Nanobody design against a cytochrome b6-f iron-sulfur subunit

The target is the iron-sulfur subunit of the cytochrome b6-f complex from Mucispirillum schaedleri, possibly a single domain of it. The binder is a 118-residue nanobody, numbered sequentially rather than by an antibody scheme.

Target sequence: MQVLLSKLKRRSLLKLLWLAPFAALYKYLIPKVKKENFISVPLAALPFKGAYLIKDKHTGIIKNNEGIKVFSISCTHLGCVLNVENDKFICPCHGSVFDLEGSVLKGPALKPLKHLEYKIENENIIVYI

Starting design: QVQLVETGGGLVQPGGSLKLSCAASGSISNLALVGWYRQAPGKQRELVATMTSSGNAQSEDSVKGRFTISRDNAKNTVYLQMNSLKPEDTAVYYCNAIPYGDPGGPYWGQGTQVTVSS

Backbone model:
């Protein structure tokens, strides 16, 4: 009885191990479900004026004198994540400075910040990253 | 596309009141975020007040207690009630709106002049 049960468990384990490459292959061969890379932020979470930063997504949402704008907060020099200080974007890596319109104020960065597209749905701002 | 038309500006004495209107046209979509901005002579345009479609209102500190933003969602019309007006409130007032969906705004009106003078 015990030997037979041991053989059944071993056969079941071998069958499971044999299925493992098919599970890995299945996952590898299955086309990725179409994902829209986006961030959703409640409008109520935005400040009246200034910046709302989502640093792990390299994204800044700005209420300014032109309404709402969204920027990538990857520094255009070498891609460091920007901070906001004194109504400016500041790169901690090499000291580039941008205004809240995304324009370069101080190098070494030479290009303005990238604009990100957004929409508003159900009281949320949806940012496409 | 949304078109915005501001009305209700004019000349008023200090301490007076005006009510600005911003009518949206060319769409039946609700306005998701609306705002009032102003530009005084020789200055940059500044945000005065905003409101979400659910009625959450925010305003600049210098106008709190004096200015009230409101909206009529059925008419897609936004208002700015301005009380206790001061000479410093003299500016062109602009309506701004972001409708739901893609492509979003912001959309701007042409502005209406408010002059507060003795």
């Amino acid at each position: 009885m015990q030997v037979l049960l041991s053989k059944l468990k071993r056969r079941s384990l071998l069958k499971l191990l044999w299925l493992a490459p098919f599970a890995a292959l299945y996952k590898y061969l299955i086309p990725k479900v179409k994902k829209e890379n986006f961030i959703s932020v409640p409008l109520a979470a935005l400040p009246f004026k200034g910046a709302y930063l989502i640093k792990d997504k390299h994204t800044g949402i700005i209420k300014n004198n032109e309404g709402i704008k969204v920027f990538s907060i990857s520094c255009t020099h070498l891609g460091c994540v920007l901070n906001v200080e004194n109504d400016k974007f500041i790169c901690p890596c090499h000291g580039s400075v941008f205004d809240l319109e995304g324009s370069v104020l101080k190098g070494p960065a030479l290009k303005p910040l990238k604009h990100l597209e957004y929409k508003i749905e159900n009281e949320n701002i949806i940012v496409y990253i | 596309q949304v078109q915005l038309v501001e009305t209700g500006g004019g000349l008023v004495q200090p301490g007076g009141s005006l009510k600005l209107s911003c009518a949206a046209s060319g769409s039946i979509s609700n306005l998701a975020l609306v705002g009032w901005y102003r530009q005084a002579p020789g200055k940059q345009r500044e945000l005065v007040a905003t409101m979400t479609s659910s009625g959450n209102a925010q305003s600049e500190d210098s106008v709190k207690g004096r200015f009230t933003i409101s909206r009529d969602n059925a008419k897609n019309t936004v208002y700015l009630q301005m009380n206790s007006l001061k000479p410093e409130d003299t500016a062109v007032y602009y309506c701004n709106a972001i409708p739901y969906g893609d492509p979003g705004g912001p959309y701007w009106g042409q502005g209406t002049q408010v002059t507060v003078s003795s």

The site includes hydrophobic target residues (L43, F48, I68, I120) among polar and charged ones (K63, N65, E66, E121, E123). At the start, the binder's CDR2 reaches L43, F48, K63 and E123, CDR1 and CDR3 lie against I68 and I120, and the framework meets F48, N65 and E66. All structures here are computed, and every verdict on binding comes from a prediction of the interface, not a measurement. Each trial modifies the working design, the best one up to that point, and is compared with it.

Trial 1. Applied to this binder, G105→N is predicted to be beneficial for binding. In CDR3, G105 has no lasting contact, and N105 only grazes the target's E66, but the binder settles differently. Its N56 meets A44, Q58 hydrogen-bonds to the L46 backbone and I98 reaches G67, while A32 and I98 leave I120 and L33 leaves I68. The gain may come from this repositioning, perhaps because asparagine restricts the loop more than glycine. This becomes the working design.

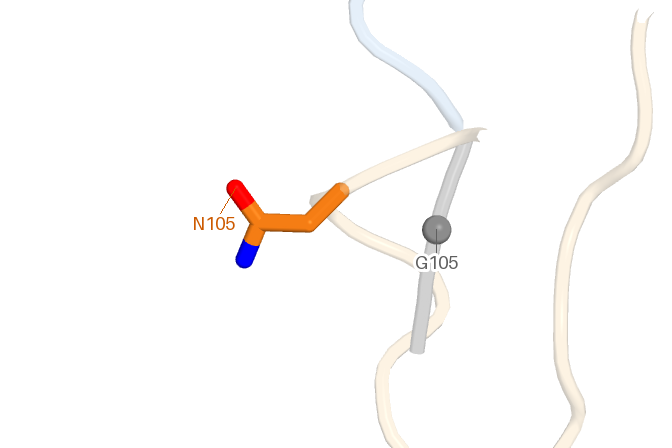
G105→N with the old binder laid onto the new pose, the old side chain gray and the new one orange; target residues, blue in close-ups, are too distant to be drawn. Only one of the repeated predictions is pictured each time, with dashes for its possible hydrogen bonds; some don't hold up in repeat predictions, and the text doesn't count them.

Trial 2. L31→I + N56→Y + P106→A probably makes no difference to predicted binding. Position 31 in CDR1 stays off the target, and Y56 in CDR2 rests on A44 as asparagine does. In CDR3, P106 lies against the target's E66 and G67, whereas A106, which has the amide hydrogen proline lacks, forms a backbone hydrogen bond with E66. The binder's Q58 loses its bonds to L46 and K63, possibly offsetting that. The working design stays.

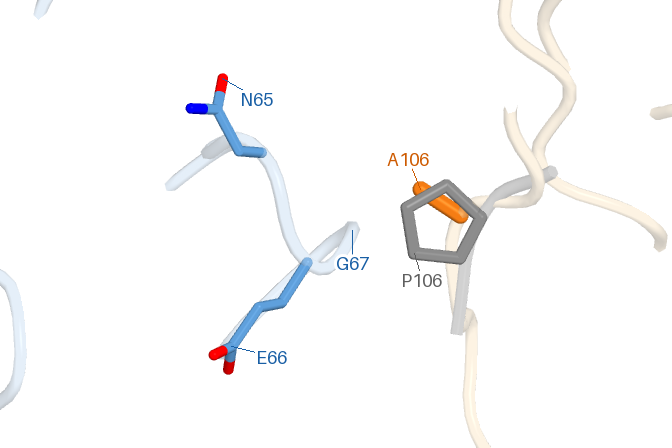
P106→A beside the target's N65, E66 and G67.

Trial 3. When introduced into this binder, N56→Y + G101→S has no appreciable effect on predicted binding. Y56 keeps the A44 contact, and CDR3 position 101 has no stable partner as glycine or serine. The binder gains a hydrogen bond from the G104 backbone to Y118 and loses the one from Q58 to L46, apparently an even trade. Neither replacement is kept.

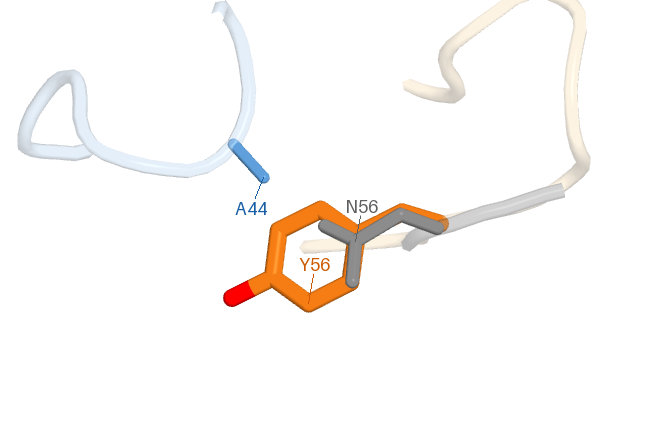
N56→Y beside the target's A44.

Trial 4. Swap in L33→I + N56→Y and the binder ends up weaker in the prediction. Y56 again sits on A44. In CDR1, L33 lies against the target's K63, but I33, branched closer to the backbone, touches L43 instead. Losing the K63 contact may matter, though this pair cannot assign blame. Both replacements are dropped.

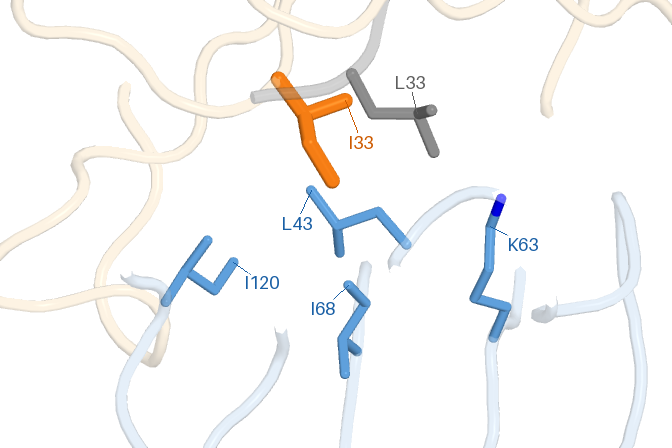
L33→I among the target's L43, K63, I68 and I120.

Trial 5. Applied to this binder, T50→A + Y100→L is predicted to be detrimental. T50 in CDR2 brushes the target's F48 and K63, and alanine brushes only F48. In CDR3, the Y100 ring spans I120, E121 and E123, while the shorter leucine, with no hydroxyl, reaches only I120. The binder's Q58 also exchanges its bonds to L46 and K63 for one to the A44 backbone. Reduced coverage is a plausible cause, but neither replacement is isolated, and both are discarded.

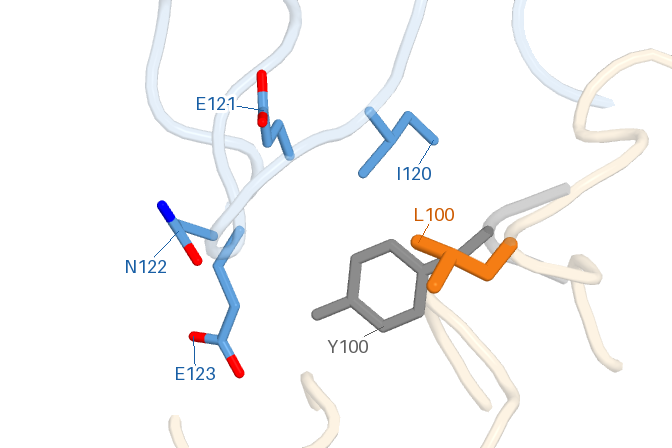
Y100→L beside the target's I120, E121, N122 and E123.

Trial 6. L33→I alone probably leaves predicted binding unchanged. The side chain again moves from the target's K63 to L43. The binder's T52 joins it there and Y100 hydrogen-bonds to E123, while Q58 loses its bond to K63. The change of partner is therefore not enough to explain trial 4. L33 stays for now.

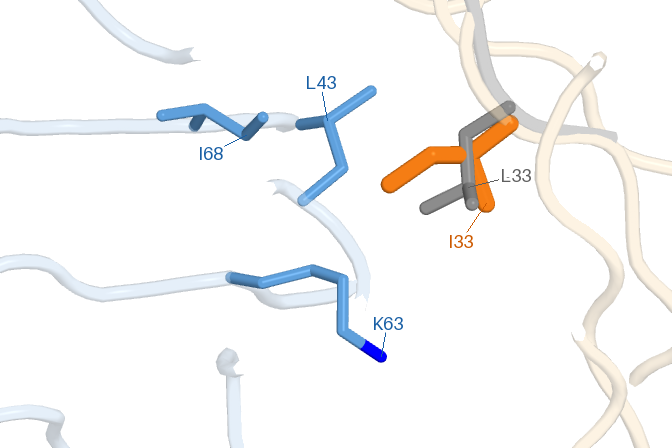
L33→I with the target's L43, K63 and I68.

Trial 7. When introduced by itself, N56→Y has no appreciable effect on predicted binding. Both residues touch the target's A44, and nothing else changes. A lone methyl group presumably offers a large ring little extra surface. Each half of trial 4 is thus tolerated separately, and the working design is unchanged.

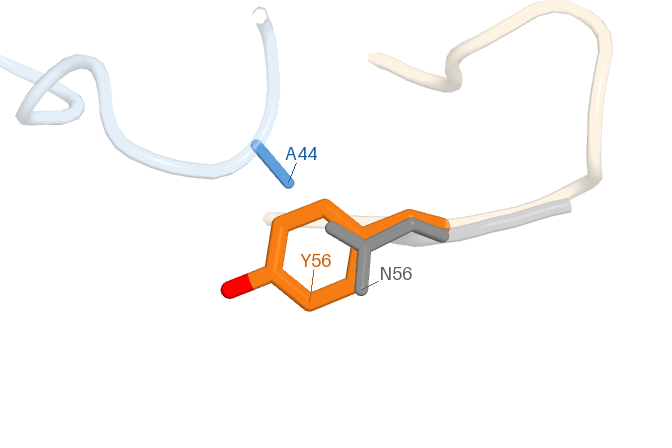
N56→Y next to the target's A44.

Trial 8. Swap in L31→I + L33→I + N56→Y and the result is a weaker predicted binder. I31 remains free, Y56 stays on A44, and I33 trades K63 for L43. The binder's framework gains backbone hydrogen bonds to N65, but I98 comes away from G67 and I68, and Q58 from L46. As in trial 4, I33 and Y56 seem to combine poorly in this background, so the set is dropped.

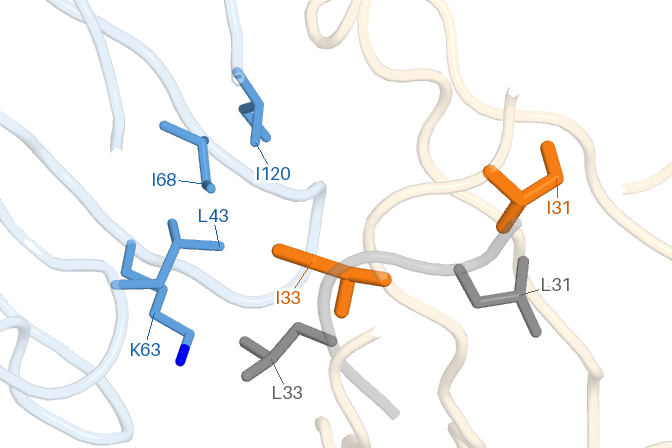
L33→I and L31→I, with the target's L43, K63, I68 and I120.

Trial 9. Applied to this binder, N56→Y + G101→S + P106→A is predicted to be beneficial. Y56 holds A44, and S101 has no lasting partner. A106 replaces proline's contacts with the backbone bond to the target's E66, and the binder's G104 bonds to Y118. These bonds appeared separately in trials 2 and 3, and together they may anchor CDR3 better. A32 also meets I120 and I98 meets K63, although Y37 leaves N65 and Q58 loses its bonds to L46 and K63. All three replacements enter the working design, with the credit shared.

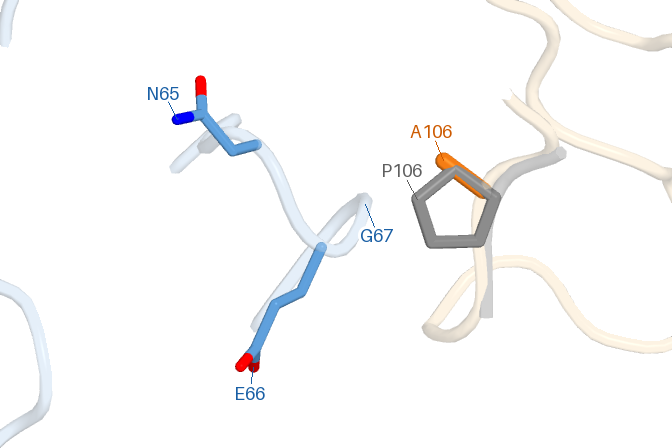
P106→A alongside the target's N65, E66 and G67.

Trial 10. L31→I probably makes no difference to predicted binding. Neither isomer engages the target, which likely explains the indifference, even though the binder's A32 slips off I120 and I98 off K63. L31 is retained.

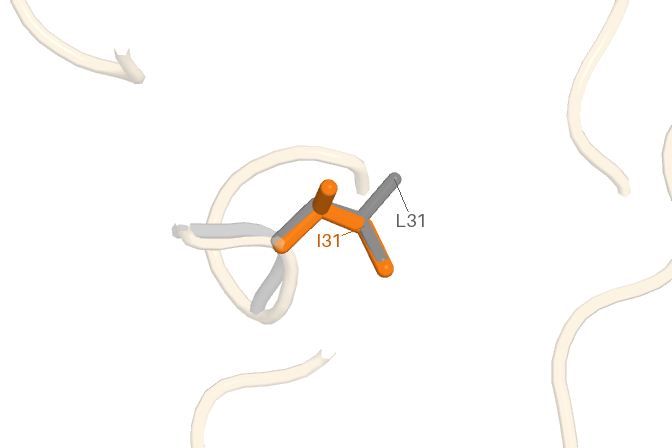
L31→I, with no target residue near enough to be drawn.

Trial 11. When introduced into this binder, S54→A + S59→T leaves predicted binding about the same. In CDR2, S54 hydrogen-bonds to the target's E123 through both backbone and hydroxyl. Alanine keeps the backbone bond and rests against the glutamate, and the binder's Y100 gains a bond to it, so the serine hydroxyl looks dispensable. Position 59 only skims F48 either way. The pair is not kept.

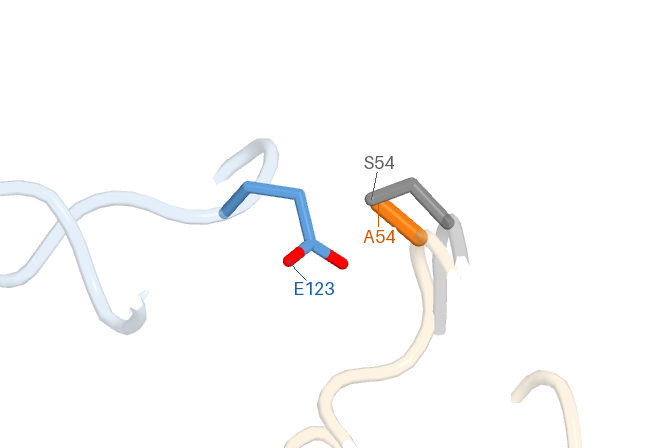
S54→A beside the target's E123.

Trial 12. Swap in L33→I + S54→G and the binder ends up stronger in the prediction. This time I33 touches L43 while keeping the K63 contact that leucine makes. G54 gives up the hydroxyl but preserves the backbone bond to the target's E123. The binder's Y37 returns to N65 and T52 meets L43, while T52 and the S53 backbone lose bonds to E123, and N105 loses its backbone bond with E66. Glycine may let CDR2 settle so that I33 reaches both partners, but neither replacement is tested alone in this background. Both are carried forward.

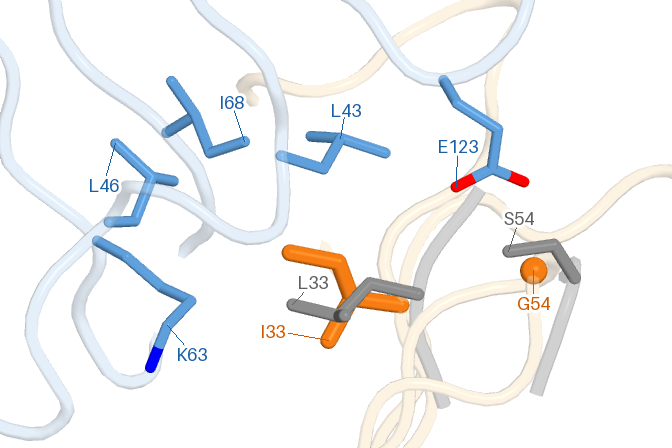
L33→I and S54→G with the target's L43, L46, K63, I68 and E123.

Trial 13. Applied to this binder, S53→Y + Q58→R + N96→D is predicted to be detrimental. In CDR2, the bulky Y53 loses serine's hydrogen bond to the target's E123, while R58 keeps glutamine's L46 and F48 contacts and adds A44. At the base of CDR3, D96 trades asparagine's bond to the N65 backbone for a salt bridge with K63. The binder's Y37 also leaves N65, and I98 leaves I68. The new contacts apparently do not repay these losses, and the set is dropped.

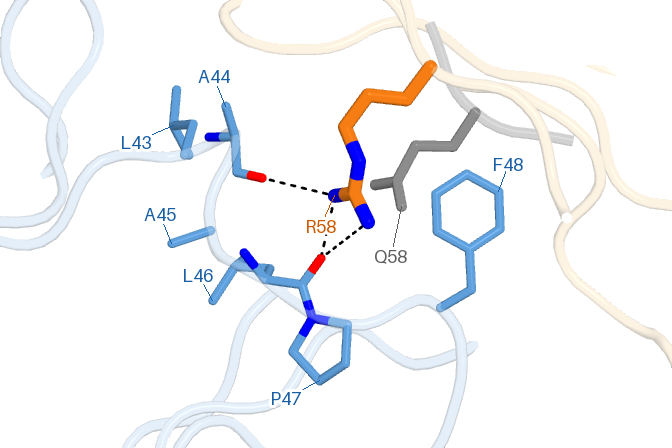
Q58→R beside the target's L43, A44, L46 and F48.

Trial 14. G104→Q probably makes no difference to predicted binding. In CDR3, glycine's backbone hydrogen bond to the target's Y118 gives way to glutamine lying against that residue, seemingly an equivalent contact. G104 stays.

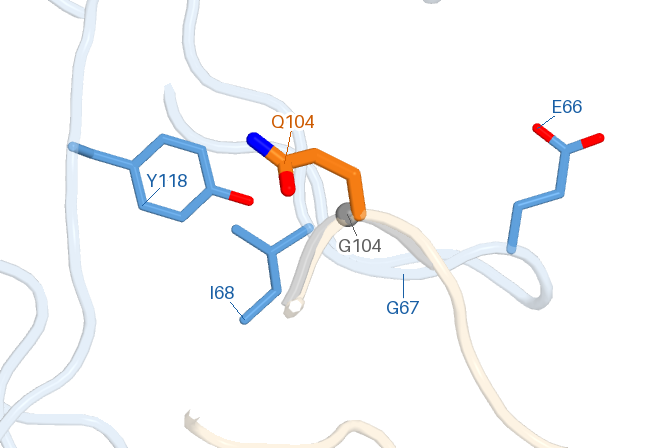
G104→Q near the target's E66, G67, I68 and Y118.

Trial 15. When introduced into this binder, S59→Y has no appreciable effect on predicted binding. Tyrosine only skims the target's F48, as serine does, although the neighboring Q58 gains a bond to the F48 backbone. Position 59 seems too peripheral to exploit a ring, and serine is retained.

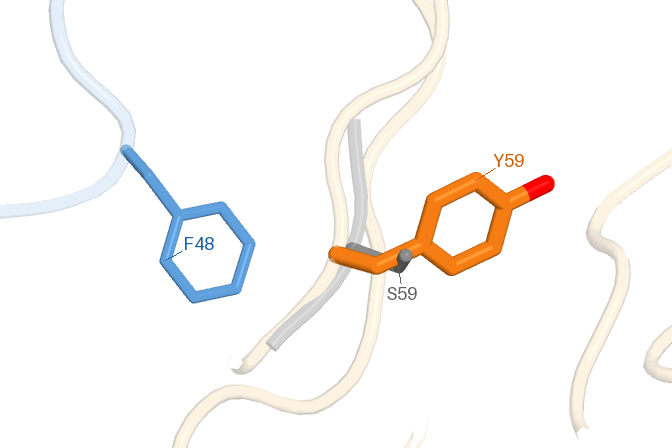
S59→Y near the target's F48.

Trial 16. Swap in I98→D + P103→Y + A106→N and the predicted binding ends up far weaker. All three lie in CDR3. I98 covers the target's K63, G67 and I68, whereas the charged D98 moves to Y118 and I120. P103 pairs its backbone with I68 and nestles against Y118 and I120, whereas Y103 lands on E117, K119 and Y128. N106 swaps the E66 backbone bond for a bond to the I68 backbone. The whole binder shifts, likely because several anchors go at once, and the set is discarded.

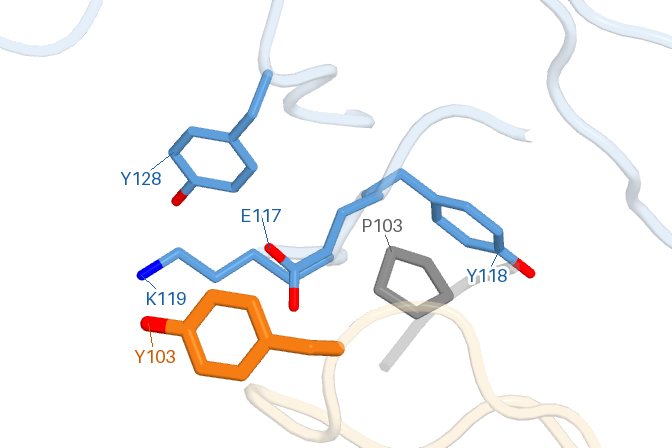
P103→Y with the old binder laid onto the new pose, beside the target's E117, Y118, K119 and Y128.

Trial 17. Applied to this binder, G104→K is predicted to be neutral. Like glutamine, lysine lies against the target's Y118 in place of glycine's backbone bond. It forms no salt bridge with nearby E66, so the charge appears to add nothing. The working design stays.

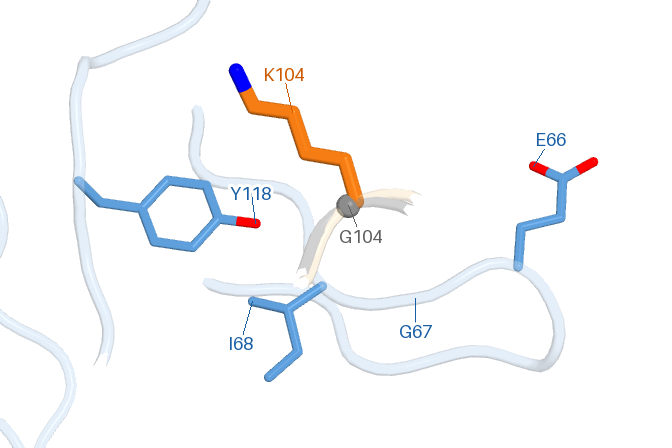
G104→K near the target's E66, G67, I68 and Y118.

Trial 18. N96→F probably impairs binding, according to the prediction. Phenylalanine cannot make asparagine's hydrogen bond to the target's N65 backbone and finds no other partner. The binder's I33 also loses L43, and I98 loses K63. This single replacement points to a need for a compact hydrogen-bond donor here, consistent with trial 13. N96 is kept.

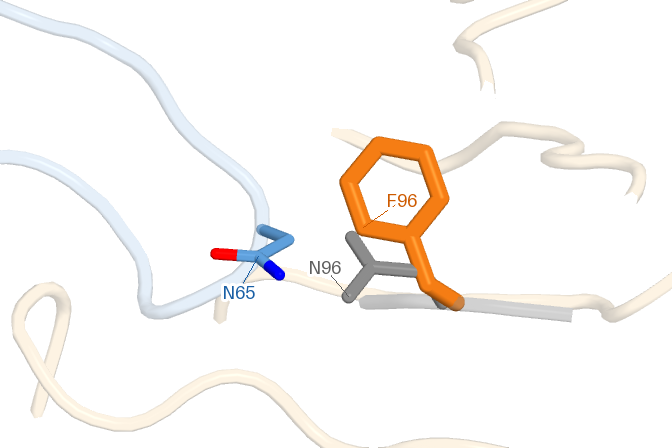
N96→F beside the target's N65.

The best design overall comes from trial 12 and carries L33→I + S54→G + N56→Y + G101→S + G105→N + P106→A. It is predicted to bind far better than the start, and its modelled interface is confident.

Final design: QVQLVETGGGLVQPGGSLKLSCAASGSISNLAIVGWYRQAPGKQRELVATMTSGGYAQSEDSVKGRFTISRDNAKNTVYLQMNSLKPEDTAVYYCNAIPYSDPGNAYWGQGTQVTVSS

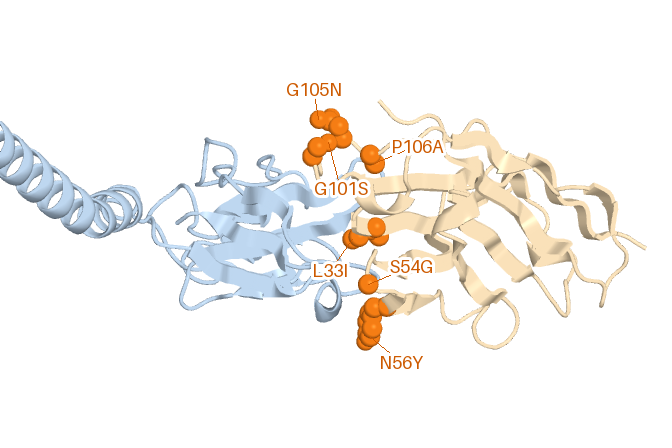
The final complex, with the target pale blue, the binder pale orange and the side chains that differ from the start as orange spheres.

The predictions favor a CDR3 that combines hydrophobic contact with backbone pairing. Binder I98 covers the target's K63, G67 and I68, P103 fits against Y118 and I120, and the backbones of P103 and A106 bond to I68 and E66. Asparagine is preferred to glycine at binder position 105. The target's N65 backbone takes hydrogen bonds from the binder's N96, Y37 and W108, and its acidic E123 takes them from S53, Y100 and the G54 backbone. Binder I33 does best when it touches both L43 and K63, while L47, Q58 and E60 surround the target's F48.

Binder positions 31, 59 and 104 tolerate the residues tried, and tyrosine at 56 adds nothing alone. The predictions argue against phenylalanine at 96 and against I33 with Y56 in the absence of the other retained changes. On the weaker evidence of combined replacements, they also discourage shrinking Y100, enlarging S53, putting aspartate at 96 or 98, and replacing P103 with a bulky ring.